# Editing a minibinder against SH3 domain binding glutamate rich protein like

The target was SH3 domain binding glutamate rich protein like, from placental mammals, and the sequence used may represent only one domain of it. The site considered here comprised helical residues and nearby loops, with a mixture of hydrophobic, polar and charged side chains.

Target sequence: MVIKVFVATSSGSIAIRKKQQEVVGFLEANKIDFKELDIAGDEDNRKWMRENVPGEKKPQNGIPLPPQIFNEEQYCG

Starting minibinder, 86 residues: GVVRRYRYEDENYEAESEVVEVDKDGGEGYSYLYTMTMRLRSKKTGKEVVLTRTLRVKTEEELDYAPIYFLFMLDDAKEALRRLLQ

Computed backbone of the complex, before any changes:
Amino acid sequence: MVIKVFVATSSGSIAIRKKQQEVVGFLEANKIDFKELDIAGDEDNRKWMRENVPGEKKPQNGIPLPPQIFNEEQYCG
Amino acid sequence: GVVRRYRYEDENYEAESEVVEVDKDGGEGYSYLYTMTMRLRSKKTGKEVVLTRTLRVKTEEELDYAPIYFLFMLDDAKEALRRLLQ
């Protein structure tokens, strides 16, 4: 069982960085093992995240923004 | 006018993109309407594609997400170009 958190390590957005820090901080505070997967430098991670976020959770332009959390392949939010 | 510009280059591709403000009323509860246009050219073949997408945002701060949108759009442009060469 592996929690995956998709993040953008080179995001220019303060809002995204804050959300990423909140998610990571929550997982760390609760001692939950997880892996961070960068979408800024890794095309495979971008493709996987886009393909696996449910359609109803995507914005109008079809592009989900980080952070996105999965338990293995199951979407968590 | 053009509010953002992006450029990408690797061994196989060159891409340029512009974000242009279209309207200060984006409709349906959005405050802004922008377009992002990307031109991607294969260095190997010289062929290119042009993609355009709309961005509807509630605040100008949401344009800070544009670099992420650019990366996904680059992925789409590469796929579009690949299909033209088949």
């Amino acid at each position: 069982m592996v929690i995956k958190v998709f993040v953008a390590t080179s995001s220019g957005s303060i809002a995204i960085r804050k959300k990423q820090q909140e998610v990571v901080g929550f997982l760390e505070a609760n001692k939950i093992d997880f892996k961070e997967l960068d979408i800024a430098g890794d095309e495979d991670n971008r493709k996987w995240m886009r393909e696996n976020v449910p359609g109803e959770k995507k914005p109008q332009n079809g592009i989900p923004l980080p952070p996105q959390i999965f338990n293995e392949e199951q979407y968590c939010g | 006018g053009v509010v953002r510009r992006y450029r990408y280059e690797d061994e196989n591709y060159e891409a340029e993109s512009e974000v242009v403000e279209v309207d200060k009323d984006g409709g349906e509860g959005y405050s802004y309407l922008y377009t992002m246009t990307m031109r991607l050219r294969s260095k190997k073949t010289g062929k290119e594609v042009v993609l355009t997408r709309t961005l509807r945002v509630k605040t100008e701060e949401e344009l800070d997400y544009a670099p992420i949108y650019f990366l996904f759009m680059l992925d789409d442009a590469k796929e579009a170009l690949r299909r033209l060469l088949q």

All structures were computed, and all effects on binding were inferred from those models rather than measured. A script chose the edits, each trial altering the binder that was the running best at the time. The starting design had no reliably predicted binding pose.

## 1. Tyrosine 69 to aspartate

Tyr69 lay in the binder's helix and, without a reliable pose, had no assignable target contacts. The calculation disfavored aspartate. The pose remained uncertain, so no contact could explain the result.

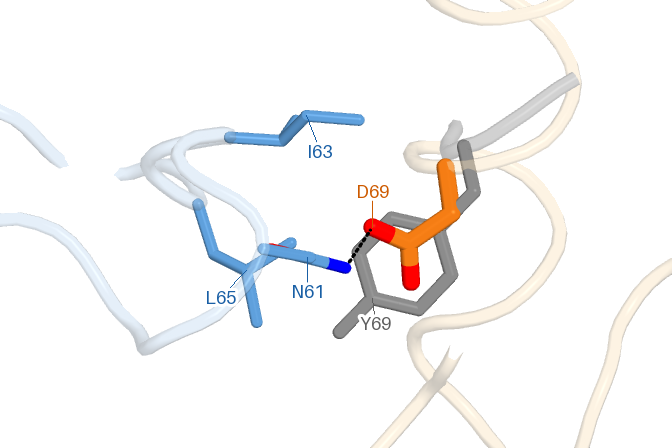
Tyrosine 69 to aspartate near target Asn61, Ile63 and Leu65, with the old side chain gray, the new one orange and target residues blue. Only one of the repeated predictions is pictured each time, with dashes for its possible hydrogen bonds; the text follows the consensus of the predictions, so the two can differ.

## 2. Leucine 71 to histidine, phenylalanine 72 to alanine and aspartate 76 to valine

These helical residues likewise had no established partners. Their joint replacement left predicted stability about the same, and the starting design was kept. With neither design confidently placed, this said little about what the positions could tolerate.

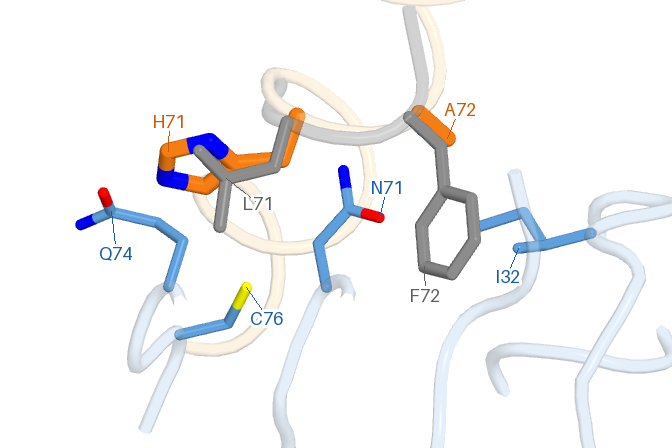
Phenylalanine 72 to alanine and leucine 71 to histidine, with the old binder superposed on the new pose, near target Ile32, Asn71, Gln74 and Cys76.

## 3. Phenylalanine 72 to methionine

Phe72, still without defined contacts, was changed alone to a flexible hydrophobic residue. The edit was predicted to destabilize the complex. No dependable pose emerged to show why.

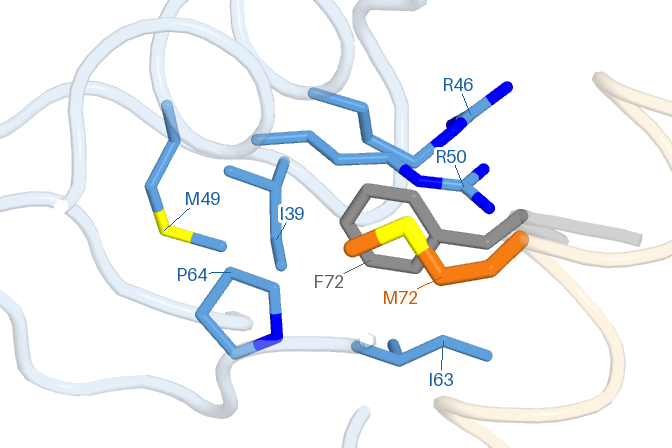
Phenylalanine 72 to methionine near target Ile39, Arg46, Met49, Arg50, Ile63 and Pro64.

## 4. Arginine 53 to lysine, leucine 55 to phenylalanine and phenylalanine 72 to leucine

Arg53 and Leu55 lay in the binder's fourth strand and, like helical Phe72, had no assignable partners. This combination was disfavored by the calculation. The binder's placement stayed unresolved, and the loss could not be traced to any one edit.

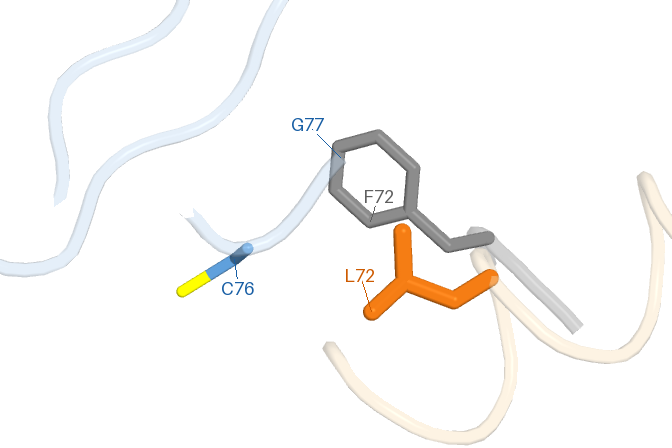
Phenylalanine 72 to leucine, with the old binder superposed on the new pose, near target Cys76 and Gly77.

## 5. Methionine 73 to tyrosine

Met73 was another helical residue with no established contact. Tyrosine was predicted to stabilize the complex, and the variant became the running best. A credible pose now appeared, with Tyr73 resting against target Ile63. The broad, rigid ring may have helped settle the helix against this hydrophobic loop residue.

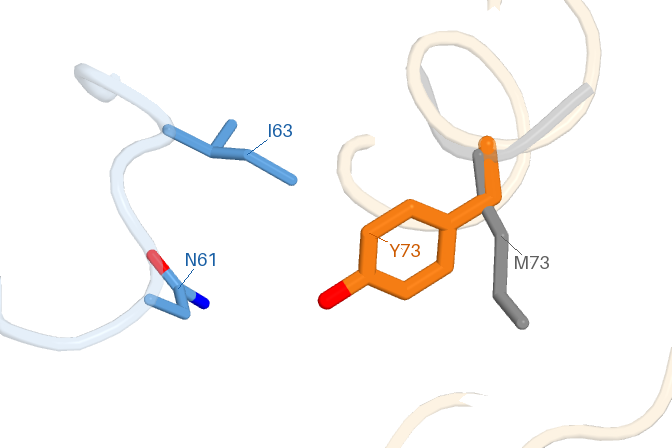
Methionine 73 to tyrosine near target Asn61 and Ile63.

## 6. Tyrosine 65 to phenylalanine, tyrosine 69 to phenylalanine and lysine 78 to methionine

Along the binder's helix, Tyr65 touched target Ser13, Ile16 and Leu65, Tyr69 touched target Asn61, Ile63 and Leu65, and Lys78 formed a salt bridge with target Glu43. The calculation disfavored the set. Phe65 kept the same partners, but Phe69 lost Asn61, Met78 made no lasting contact, and binder Asp75 no longer lay against Glu43. The missing salt bridge was a plausible cause, although the edits were not separated.

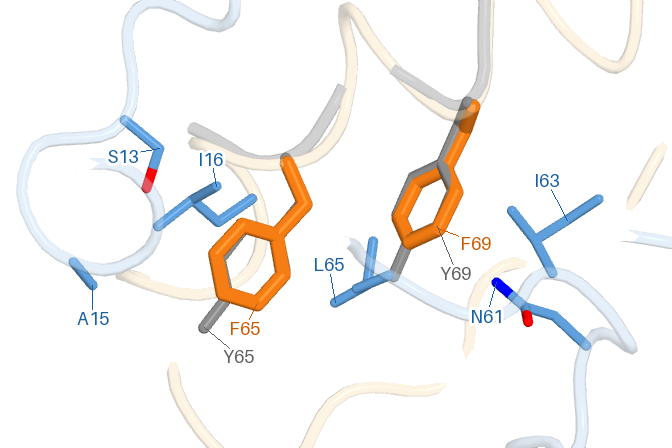
Tyrosines 65 and 69 to phenylalanine near target Ser13, Ala15, Ile16, Asn61, Ile63 and Leu65.

## 7. Aspartate 76 to serine

Helical Asp76 formed a salt bridge with target Arg50. Serine was predicted to destabilize the complex, and the pose became unreliable. A short, neutral side chain cannot balance arginine's charge, which suggested that this pairing helped position the helix.

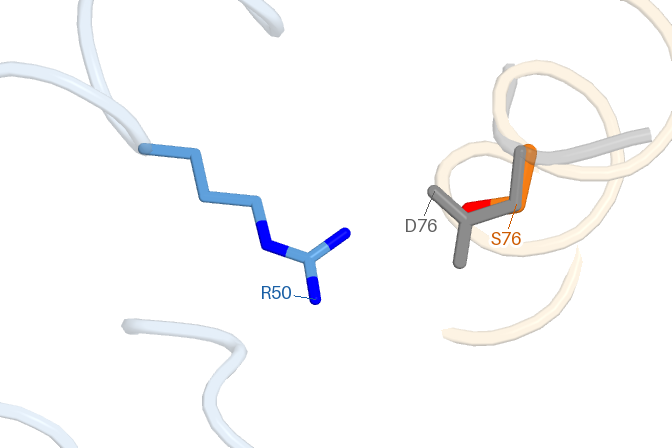
Aspartate 76 to serine near target Arg50.

## 8. Lysine 78 to tyrosine

Lys78 reached from the helix to pair with target Glu43. The calculation disfavored tyrosine, and the binder could no longer be placed with confidence. Like methionine in trial 6, tyrosine removed the positive charge, so both results were consistent with a useful salt bridge here.

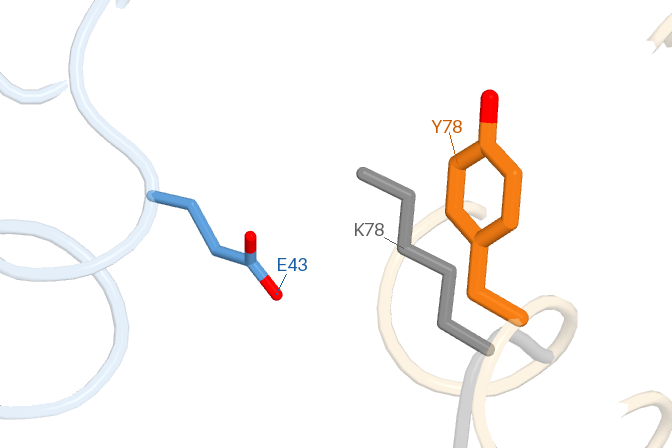
Lysine 78 to tyrosine near target Glu43.

## 9. Leucine 71 to proline

Leu71 nestled against target Ala40 and Arg46. Predicted destabilization followed its replacement, and no secure pose remained. Proline lacks the backbone hydrogen needed within a helix, so it may have distorted the binding helix as well as removing leucine's packing.

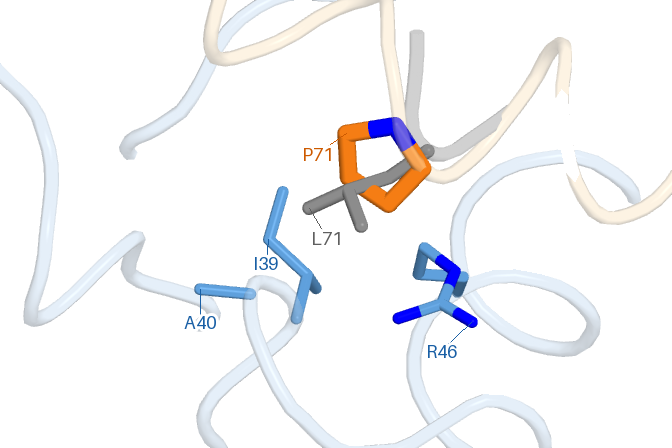
Leucine 71 to proline near target Ile39, Ala40 and Arg46.

## 10. Tyrosine 73 to phenylalanine

This edit removed only the hydroxyl from the ring that touched target Ile63. It was disfavored by the calculation. Phe73 made no persistent target contact, and binder Arg53 came close to the similarly charged target Arg50. An aromatic ring alone therefore seemed insufficient. The hydroxyl may have supplied reach or influenced the pose, but no hydrogen bond to the target was identified for it.

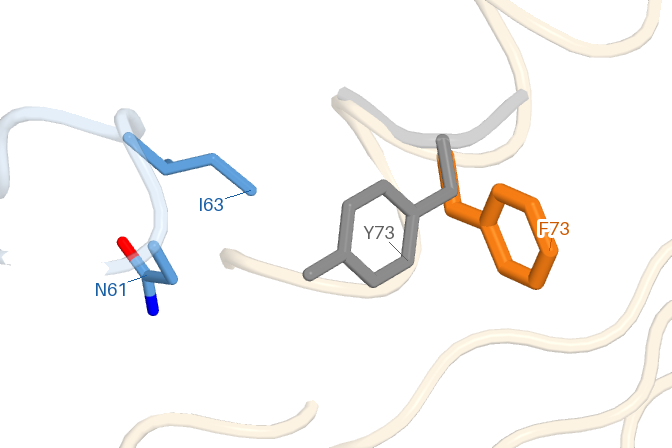
Tyrosine 73 to phenylalanine near target Asn61 and Ile63.

## 11. Tyrosine 69 to phenylalanine, leucine 71 to phenylalanine and phenylalanine 72 to leucine

Tyr69 contacted target Asn61, Ile63 and Leu65, while Leu71 contacted target Ala40 and Arg46. Phe72 sat among target Ile39, Arg46, Met49, Arg50 and Ile63. Together, the edits were predicted to destabilize the complex greatly, and the pose was lost. All the replacements were hydrophobic, suggesting that shape mattered too, though no single edit could be blamed.

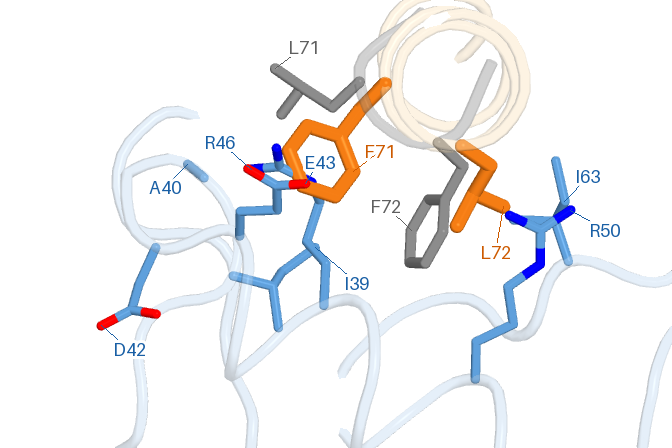
Phenylalanine 72 to leucine and leucine 71 to phenylalanine, superposed on the earlier design's pose, near target Ile39, Ala40, Asp42, Glu43, Arg46, Arg50 and Ile63.

## 12. Tyrosine 65 to valine

Tyr65 lay against target Ser13, Ile16 and Leu65. Valine made essentially no difference to predicted stability and was not retained. It kept the Ile16 and Leu65 contacts but lost Ser13, while binder Tyr69 gained a hydrogen bond to target Asn61. The large ring at position 65 appeared dispensable.

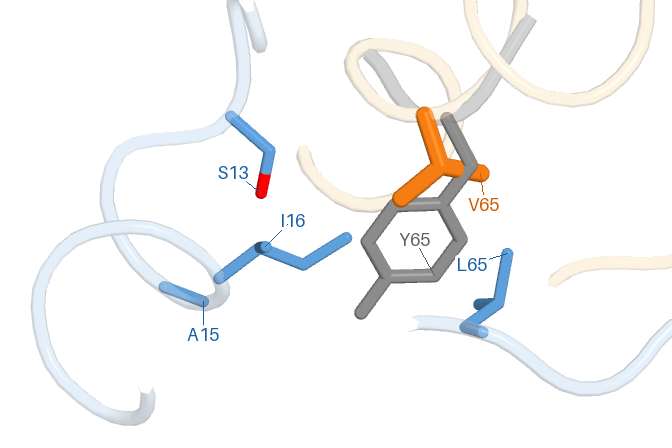
Tyrosine 65 to valine near target Ser13, Ala15, Ile16 and Leu65.

## 13. Tyrosine 30 to aspartate, tyrosine 69 to alanine and phenylalanine 72 to glutamate

Tyr30, in a binder loop, touched and hydrogen-bonded to target Gln60. Tyr69 covered target Asn61, Ile63 and Leu65, and Phe72 occupied the patch around target Ile39 and Met49. The calculation disfavored the combination and gave no trustworthy pose. Stripping away these rings and introducing a charge into a hydrophobic patch could both have contributed.

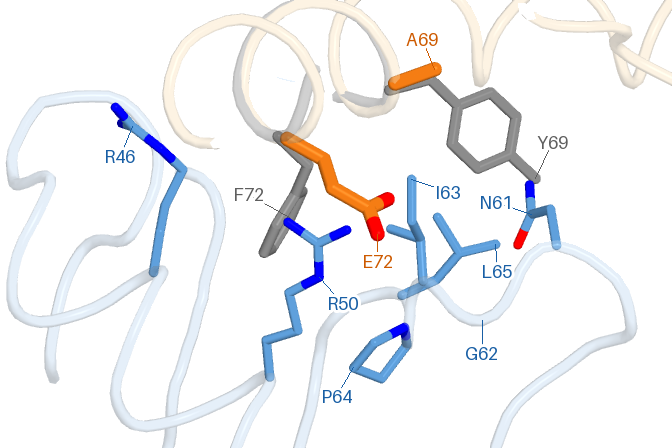
Phenylalanine 72 to glutamate and tyrosine 69 to alanine, superposed on the earlier design's pose, near target Arg46, Arg50, Asn61, Gly62, Ile63, Pro64 and Leu65.

## 14. Isoleucine 68 to alanine, aspartate 75 to glutamate and aspartate 76 to isoleucine

Within the helix, Ile68 rested on target Leu65 and Pro66. Asp75 paired with target Arg46 while touching the like-charged target Glu43, and Asp76 paired with target Arg50. A large destabilization was predicted, with no reliable pose. Reduced packing at 68 and the missing charge at 76 were both plausible causes, and the effect of lengthening the acid at 75 remained unknown.

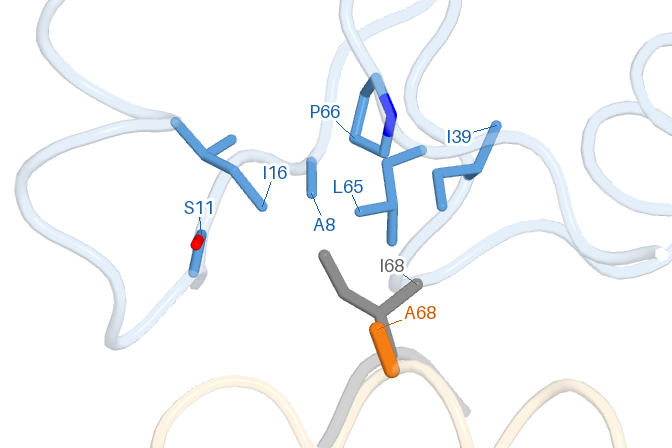
Isoleucine 68 to alanine, superposed on the earlier design's pose, near target Ala8, Ser11, Ile16, Ile39, Leu65 and Pro66.

## 15. Aspartate 75 to leucine

Asp75 combined a salt bridge to target Arg46 with a potentially repulsive approach to target Glu43. Leucine was strongly disfavored by the calculation, and the binder's placement became uncertain. The attraction to Arg46 apparently outweighed any cost of the neighboring negative charge.

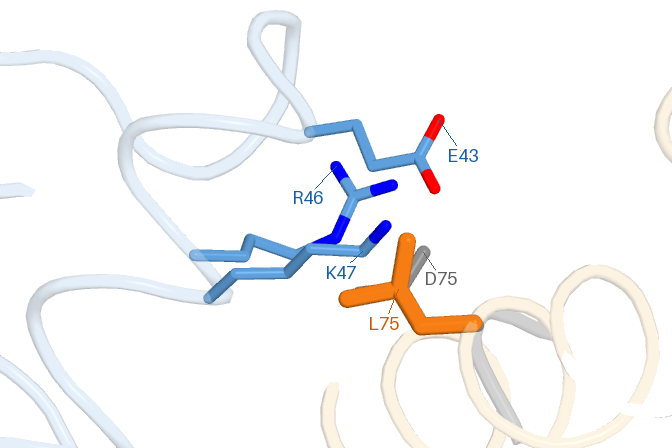
Aspartate 75 to leucine, superposed on the earlier design's pose, near target Glu43, Arg46 and Lys47.

## 16. Tyrosine 65 to aspartate

Tyr65, early in the helix, contacted target Ser13, Ile16 and Leu65. Aspartate was predicted to stabilize the complex greatly, and this variant became the running best. Asp65 hydrogen-bonded to both the side chain and backbone of Ser13 while still touching Ser13 and Ile16. Binder Ile68 gained contacts with target Ala8 and Gly12, although binder Tyr30 lost its hydrogen bond to target Gln60.

Ser13 immediately precedes a target helix, where exposed backbone amides often suit a carboxylate. Because valine had changed little, the gain probably came from these polar interactions more than from smaller size.

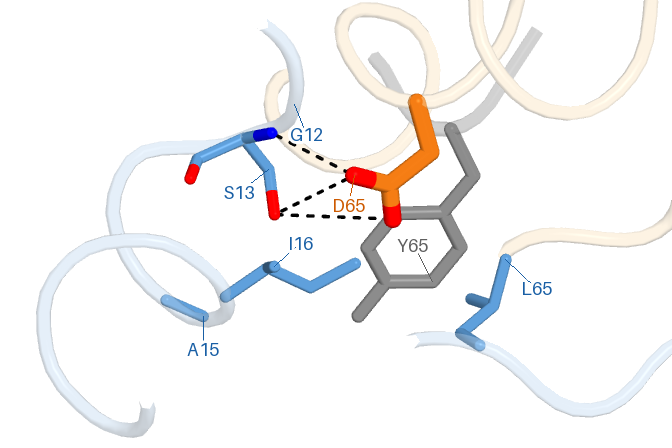
Tyrosine 65 to aspartate near target Gly12, Ser13, Ala15, Ile16 and Leu65.

## 17. Glutamate 28 to proline, aspartate 64 to phenylalanine and phenylalanine 72 to tyrosine

Glu28, in a binder loop, grazed target Gln60, and helical Asp64 touched target Ser13. Phe72 lay among target Ile39, Arg46, Met49, Arg50 and Ile63, with a backbone hydrogen bond to Arg50. The calculation disfavored these edits by a wide margin.

Pro28 had no steady partner, and Phe64 still touched Ser13. Tyr72 gained a hydrogen bond to the Arg46 backbone but lost the Met49 contact and the bond to Arg50. Binder Lys78 also lost its salt bridge with target Glu43. The added hydroxyl may have shifted the helix, but its effect was not isolated.

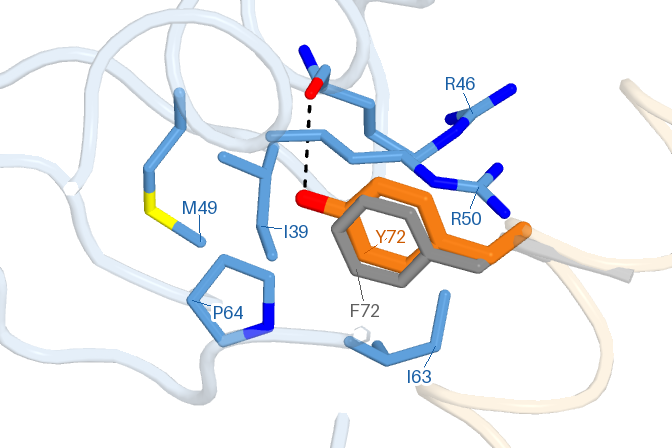
Phenylalanine 72 to tyrosine near target Ile39, Arg46, Met49, Arg50, Ile63 and Pro64.

## 18. Glutamate 11 to lysine, proline 67 to glycine and tyrosine 69 to leucine

Neither Glu11, in a binder loop, nor helical Pro67 made a steady target contact, while Tyr69 now touched target Ile63 and Leu65. The calculation favored the combination, making it the running best. Lys11 and Gly67 also lacked steady partners, and Leu69 preserved the contacts with Ile63 and Leu65. Binder Glu61 gained a contact with target Ile14, while binder Asp65 lost its packing on target Ser13 but kept the hydrogen bonds. Leucine may have fitted its aliphatic neighbors well, or removing proline may have relaxed the helix; the contacts did not settle the cause.

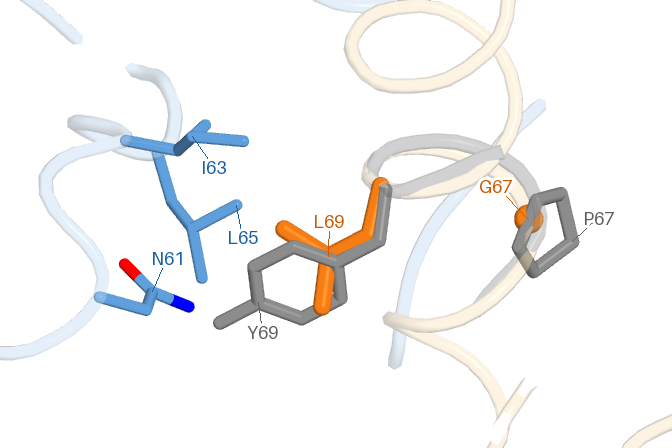
Tyrosine 69 to leucine and proline 67 to glycine near target Asn61, Ile63 and Leu65.

## What the predictions favored

The design from trial 18 was the best overall, with a confidently modelled interface and far better predicted binding than the start. It carried Tyr73 from trial 5, Asp65 from trial 16, and Lys11, Gly67 and Leu69 from trial 18.

Final sequence: GVVRRYRYEDKNYEAESEVVEVDKDGGEGYSYLYTMTMRLRSKKTGKEVVLTRTLRVKTEEELDDAGILFLFYLDDAKEALRRLLQ

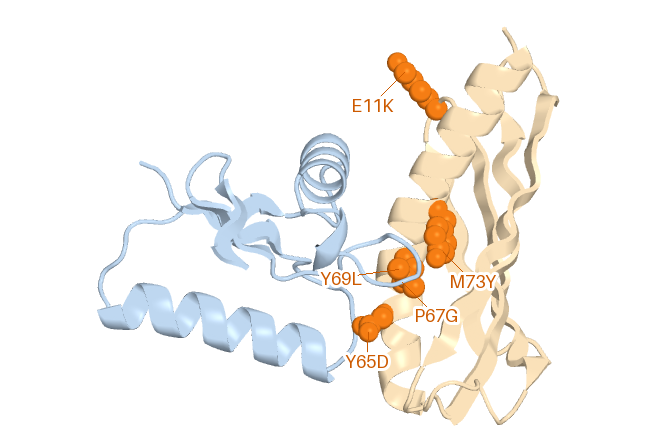
The whole final complex, with the target pale blue, the binder pale orange and side chains that differ from the start shown as orange spheres.

The predictions favored a binder helix with a hydrophobic middle and polar anchors on either side. At one end, binder Asp65 hydrogen-bonded to target Ser13, alongside binder Asp64 on Ser13 and binder Glu61 on target Ile14. In the middle, binder Ile68, Leu69 and Leu71 packed against the target around Ile16, Leu65 and Ala40. Phenylalanine suited position 72, among target Ile39, Met49 and the arginines, and tyrosine suited position 73, against target Ile63. At the other end, the calculation favored acids at binder positions 75 and 76, facing target Arg46 and Arg50, and a positive charge at 78, facing target Glu43.

The predictions argued against neutralizing any of those last charges, placing proline at 71, or replacing Tyr73 with phenylalanine. No replacement of Phe72 was favored, although most were tried alongside other edits. At position 65 they favored a short acid able to accept hydrogen bonds over hydrophobic bulk.